Substitutions in a minibinder designed against a Variovorax integrase

The target was an integrase, or possibly one domain of it, from an unclassified Variovorax.

Target sequence: MDTLQARGNAPQAHDSVAVWFEPLLSERLSQAGFGTLKQLVRRINDAGMTWWYPVRGIGVRRAERVVQWLHEQQESTGMEVNLQSPRAQGRRHAP

Starting binder sequence: SYESYKELKRIAKAKGSMSKEEFVKKVKAWMKRNGIKSIDELLDEYGDDEIDYQLKDNKKALN

The predicted pose of the binder on its target:
């Protein structure tokens, strides 16, 4: 209801995945039950490296980018995310 | 999904045992089944080092 944003353009835990991810990806995540960043982080932390396995249309490379992006947003969302695999470090936009 | 990734992986591993035309047909069929509309989307979603390597020479044919 409030159209003014005191927090600016930083990701928040309660944000819909549709705010931050491409439309098709956000649709697939929502259909799997992960409609907010908080729900998505909980799935990732609960399931670990297998979190994306049942999600229609998502693959391993996209799944890795999603986890990395959420990890990079820990300060704004307040949610800790476990990295699933080591890789060369780089900052990424949301996948 | 993991099942879709495993299917693509099998196709990529079998590249050397089929013609280029047959390989392209199998990848296109997989793309259609999985709602993937381009090779760039495929690699962006499902790529790994082997899949990238096996599909690189066929990018034009798959778009």
């Amino acid at each position: 209801m409030d159209t003014l944003q005191a927090r600016g353009n930083a990701p928040q835990a309660h944000d819909s995945v549709a705010v931050w991810f491409e439309p098709l990806l956000s649709e697939r995540l929502s259909q799997a039950g992960f409609g907010t960043l908080k729900q998505l982080v909980r799935r990732i932390n609960d399931a670990g490296m297998t979190w994306w396995y049942p999600v229609r249309g998502i693959g391993v490379r996209r799944a890795e980018r999603v986890v990395q992006w959420l990890h990079e947003q820990q300060e704004s969302t307040g949610m800790e995310v476990n990295l699933q695999s080591p890789r060369a470090q780089g900052r990424r936009h949301a996948p | 999904s993991y099942e879709s990734y495993k299917e693509l992986k099998r196709i990529a591993k079998a590249k050397g045992s089929m013609s280029k035309e047959e390989f392209v047909k199998k990848v296109k069929a997989w793309m259609k089944r999985n709602g993937i509309k381009s090779i760039d989307e495929l690699l962006d979603e499902y790529g790994d080092d082997e899949i990238d390597y096996q599909l690189k020479d066929n990018k034009k044919a798959l778009n």

All structures and changes in binding described here were computed, and none was checked by experiment.

The first design, containing Y46->S and D49->N, was predicted to bind the target more loosely than the starting binder. Y46, in the binder's third helix, had rested against target I58 and G59, whereas D49, in the fourth helix, had no consistent partner. The variant could not be placed on the target with confidence. A small, polar serine probably could not cover the target loop as the ring had, although the two substitutions were not tested separately.

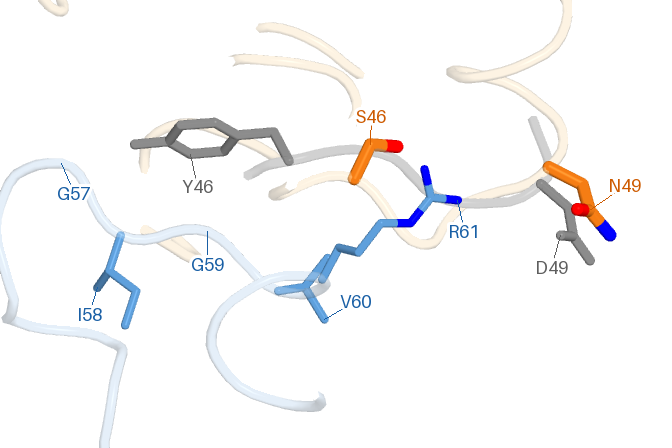
Y46->S and D49->N overlaid on the earlier pose beside target G57 to R61, with old side chains in gray, new ones in orange and target residues in blue. These views use one predicted model apiece and draw its polar contacts as dashes; the text goes by what most predictions agree on, which may be fewer bonds.

Together, Y2->Q and E41->M made the starting binder a worse predicted partner for the target. Y2, in the first helix, had packed against target W52 and Y53, and its backbone had formed a hydrogen bond with that of Y53. E41, in the third helix, had made no lasting contact. No reliable complex emerged, but the loss of a ring that suited two aromatic neighbours was the likelier cause.

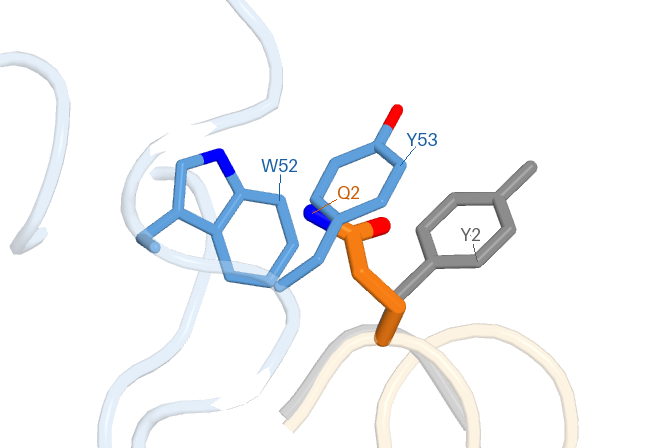
Y2->Q superimposed on the earlier pose, with target W52 and Y53.

Given D52->Y, binding was expected to be diminished. D52, in the binder's fourth helix, had formed a salt bridge with target R61, and with tyrosine there the binding arrangement became uncertain. Because this substitution was made alone, it suggested that a negative charge facing the arginine was worth more than a bulky, neutral ring.

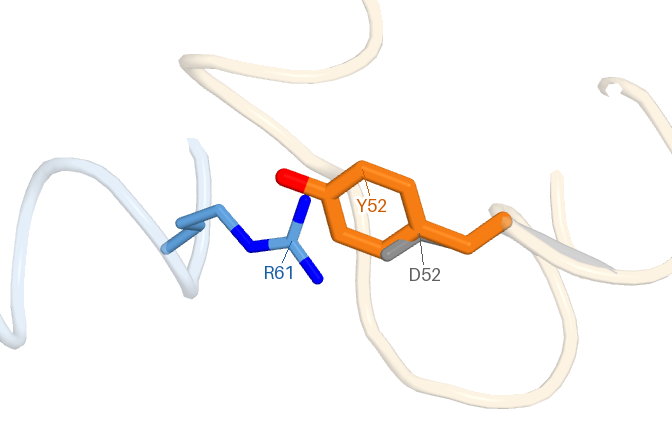
D52->Y overlaid on the earlier pose, next to target R61.

Engineered into the running best, still the starting binder, L43->I and D52->L loosened predicted binding. L43, in the third helix, had formed a hydrogen bond to target R61 through its backbone, which isoleucine could in principle also do. Leucine at position 52, however, could not replace the salt bridge to that arginine. The new contacts could not be established, but the result was consistent with a need for the aspartate's charge.

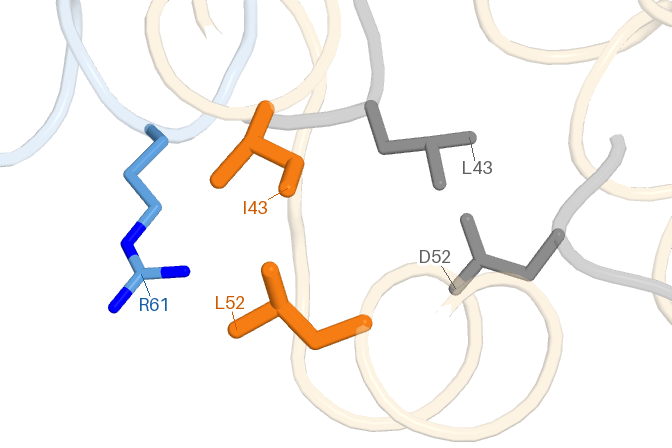
L43->I and D52->L, shown with target R61.

The sequence containing Y2->M and L43->Y was computed to hold the target more loosely. Methionine removed the ring that had lain against target W52 and Y53, while tyrosine added bulk where the binder's backbone met target R61. Either could have been harmful, and without a dependable model of the complex their effects could not be told apart.

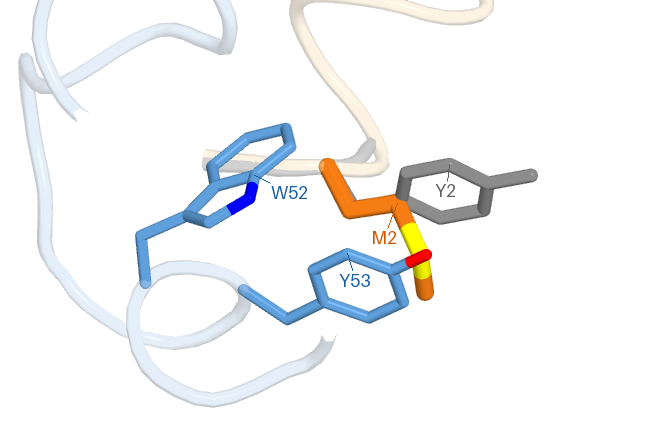
Y2->M placed on the earlier pose, beside target W52 and Y53.

The substitution E45->F made the design bind the target far better in the prediction, and it became the running best. E45, in the third helix, had packed against target R62 and formed a salt bridge with it. Phenylalanine gave up the charge pairing but kept the packing, and also reached target L24, L25 and I58. Its backbone hydrogen bonds to target R61 and R62 persisted, with G59 replacing V60 as a further partner.

Nearby, binder E41 gained contact with target L24, and binder Y46 with target G57. Binder D44 lost its backbone hydrogen bond to target R65 and came close to the similarly charged target E22. Covering nonpolar surface with a ring apparently outweighed these costs, so an existing salt bridge was not necessarily the best use of a position.

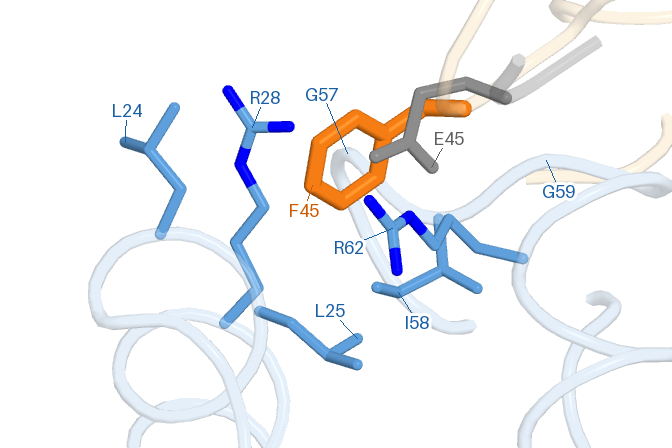
E45->F among target L24, L25, R28, I58 and R62.

Given Y46->D, the expected binding was greatly diminished relative to the new running best. The tyrosine had lain across target G57, I58 and G59, and the variant had no well-defined position on the target. Glycines leave a loop's backbone exposed to a flat ring, and a short, charged aspartate was probably a poor match for both that surface and the isoleucine.

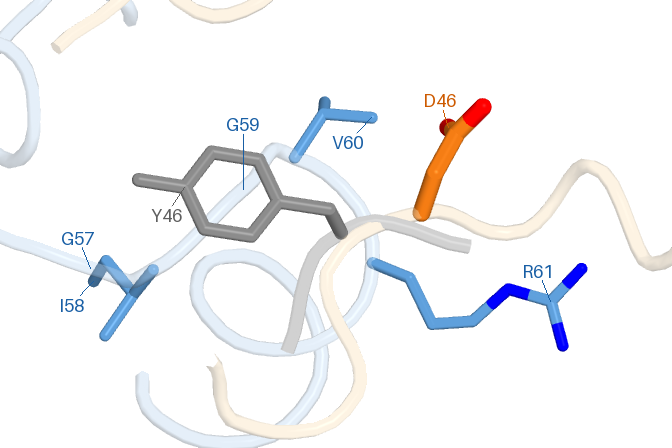
Y46->D alongside target G57 to R61.

Introduced into the running best, Y5->Q tightened modelled binding and was carried forward with F45. Y5, in the first helix, had packed against target W52 and V60. Glutamine preserved both contacts and added a hydrogen bond to the backbone of V60. That bond plausibly explained the gain, since glutamine can pack with its methylene groups while its amide satisfies an exposed backbone group.

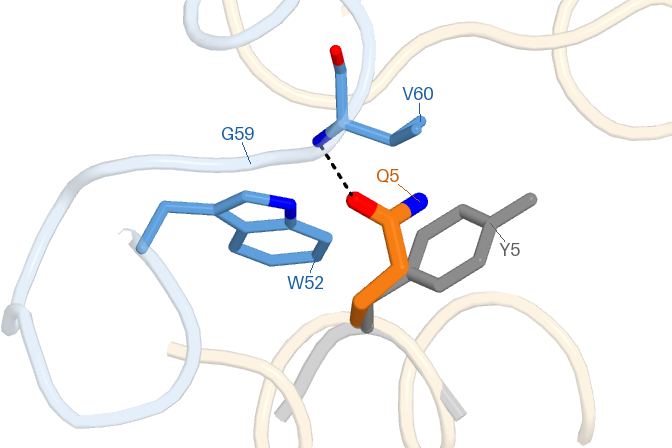
Y5->Q with target W52, G59 and V60.

The design containing G47->W and D52->Y was predicted to bind much more loosely. G47, in the loop after the third helix, had only grazed target V60 and R61, and no trustworthy placement was found for the variant. D52->Y, which removed the salt bridge to target R61, had already been unfavorable alone. Tryptophan may also have crowded the interface or strained the loop.

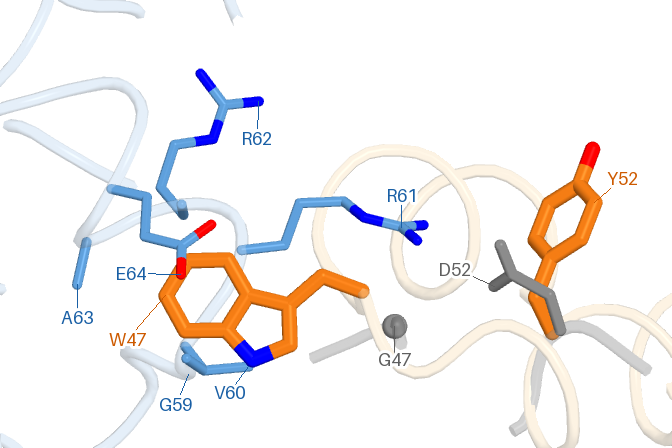
G47->W and D52->Y overlaid on the earlier pose, near target G59 to E64.

D44->R made the binder's computed binding far worse. D44, in the third helix, had formed salt bridges with target R62 and R65 while lying near target E22. Arginine reversed these relationships, pairing with E22 but bringing a positive charge close to R62. Binder F45 also lost contact with target I58. The new salt bridge evidently did not make up for the old ones on this arginine-rich surface.

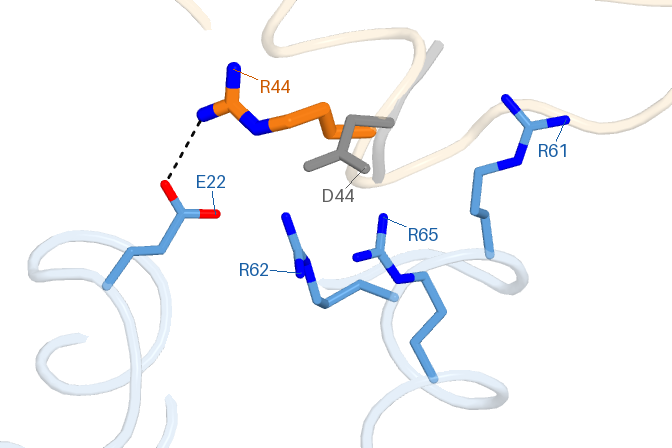
D44->R among target E22, R61, R62 and R65.

With Y2->H, weaker binding was expected. Histidine retained the packing and backbone hydrogen bond with target Y53 but no longer lay against target W52. Elsewhere, binder R33 lost its hydrogen bond to target R56, and binder F45 its contact with target I58. The smaller, more polar ring seemed unable to span the target's aromatic pair.

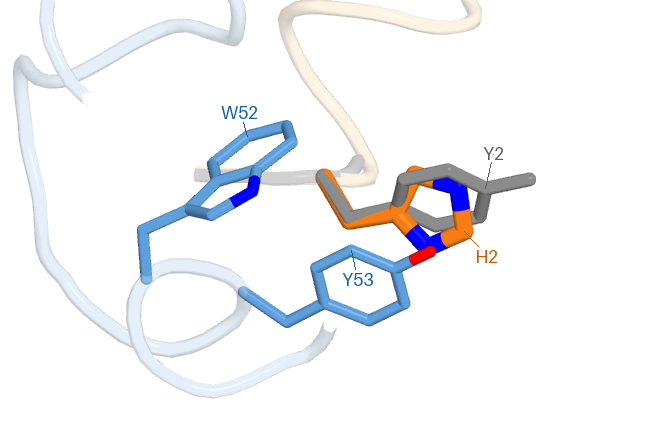
Y2->H beside target W52 and Y53.

Engineered into the running best, R33->M left predicted binding about the same and was not retained. R33, in the second helix, had been linked to target R56 by a backbone hydrogen bond, whereas methionine made no persistent contact. That link therefore appeared to contribute little.

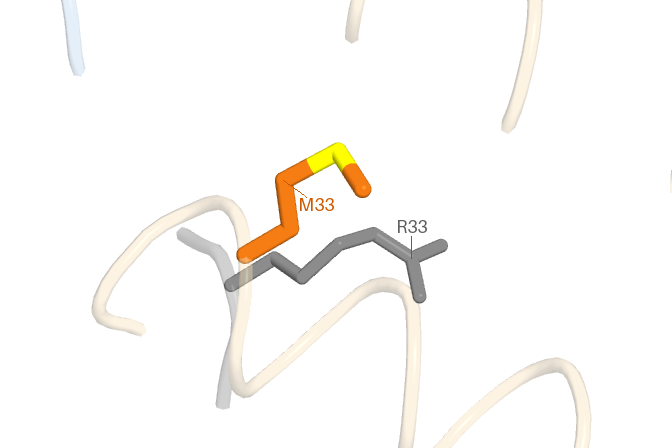
R33->M on the binder, with no target residue near enough to be drawn.

The design containing Y2->D and F45->M was predicted to bind the target far more loosely. Binder Y2 had rested against target W52 and Y53, and binder F45 against target L24, L25, I58 and R62. With both rings removed, the binder's position on the target became too uncertain to assign new contacts. A short, charged aspartate was probably ill suited to the aromatic pair, and a flexible methionine may have packed less well than phenylalanine, but the share of each substitution in the loss was unknown.

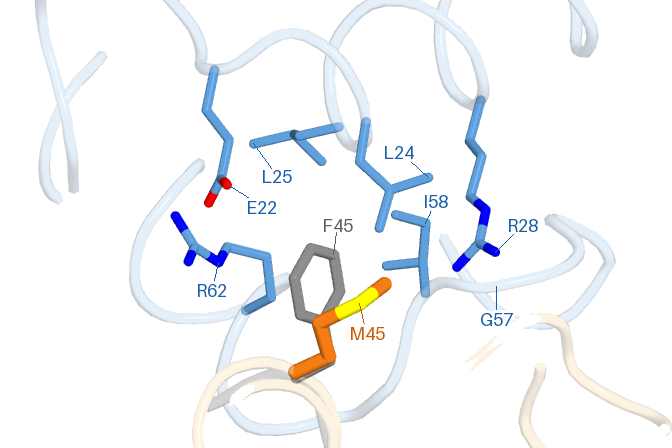
F45->M overlaid on the earlier pose, among target L24, L25, R28, I58 and R62.

R33->Y made the binder hold the target less well in the model. The backbone hydrogen bond to target R56 survived, although binder F45 lost its packing against target I58. The contacts at position 33 did not explain the decline, since methionine had given up that same bond without apparent cost.

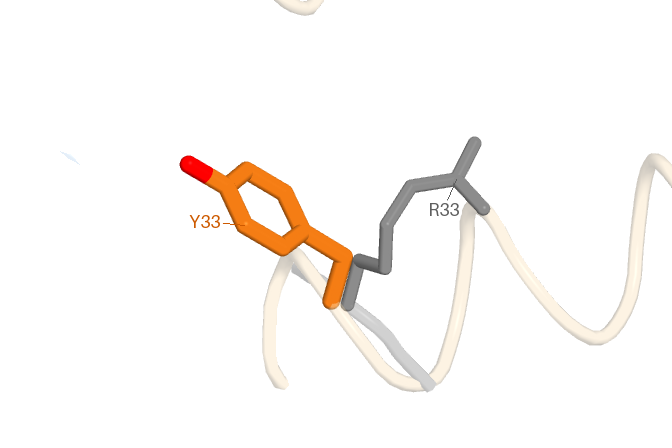
R33->Y in close-up, with no target residue within drawing range.

Given Y2->W and N34->D together, binding was expected to improve, and both joined the running best. Tryptophan kept the tyrosine's packing against target W52 and Y53 and its backbone hydrogen bond with Y53. Position 34, in the second helix, only brushed target R28 and R56 before and after. A broader ring may have covered the aromatic pair more fully, and aspartate may have been attracted to those arginines from a distance, but neither substitution was isolated.

Contacts also shifted along the third helix. Binder D44 regained its backbone hydrogen bond to target R65 and moved clear of target E22, while losing its salt bridge with target R62. Binder E41 no longer touched target L24.

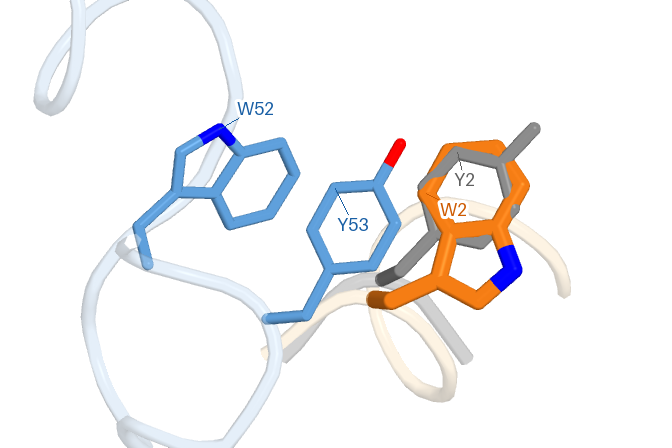
Y2->W beside target W52 and Y53.

Introduced into the running best, R33->G and Y46->F sharply loosened predicted binding, and neither was kept. Glycine lost the hydrogen bond to target R56 and made only marginal contact with it. Phenylalanine lost the tyrosine's packing against target I58 and G59 and merely skimmed target R61, although binder F45 gained contact with I58. The tyrosine hydroxyl may have helped position the ring, or glycine may have destabilized the second helix; the paired substitutions left both explanations open.

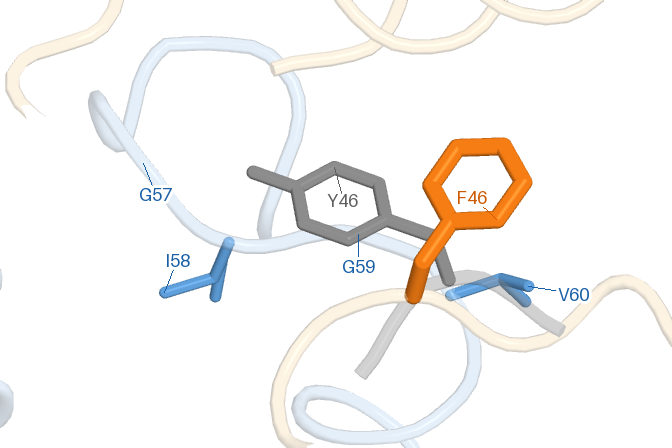
Y46->F beside target G57, I58, G59 and V60.

The best design overall carried Y2->W, Y5->Q, N34->D and E45->F. It was predicted to bind far better than the starting binder, and its interface was modelled with confidence.

Final binder sequence: SWESQKELKRIAKAKGSMSKEEFVKKVKAWMKRDGIKSIDELLDFYGDDEIDYQLKDNKKALN

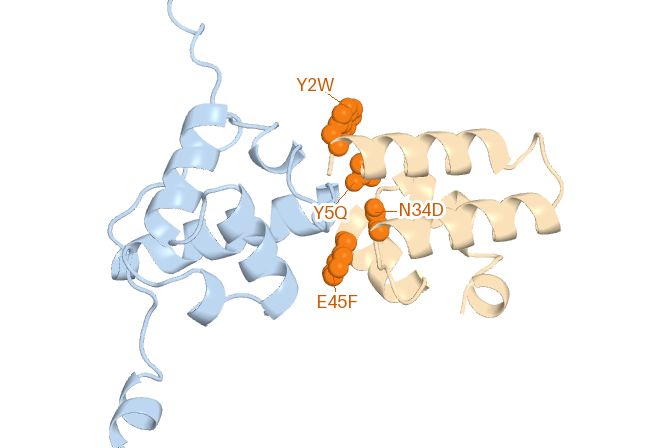
The whole final complex, with the target in pale blue, the binder in pale orange and the side chains that differ from the start as orange spheres.

The predictions favored a binder that met the target from W52 to R65 with aromatic rings, backbone hydrogen bonds and acidic side chains. At the binder's amino terminus, S1 paired its backbone with those of target V55 and I58. Position 2 was best served by a large ring, tryptophan or tyrosine, against target W52 and Y53, and position 5 by a glutamine that could reach the backbone of target V60.

In the third helix, the predictions favored phenylalanine at position 45 and tyrosine at position 46, the latter lying over target I58 and G59. In the final complex, F45 packed against target R62 and formed backbone hydrogen bonds with target V60, R61 and R62; its earlier contacts with target L24, L25 and I58 were not evident there and so may have been dispensable. Binder D44 and D52 supplied negative charges for target R65 and R61, respectively, and the backbone of binder L43 also held R61.

The designs that fared worse in the predictions included those with a smaller or nonaromatic residue at position 2, any tested replacement of Y46, a positive charge at position 44, methionine at position 45 or a neutral residue at position 52, although several of these substitutions were tried only in pairs. Added bulk was no general remedy: a new ring was favored at position 45, but was one to avoid at positions 33 and 52.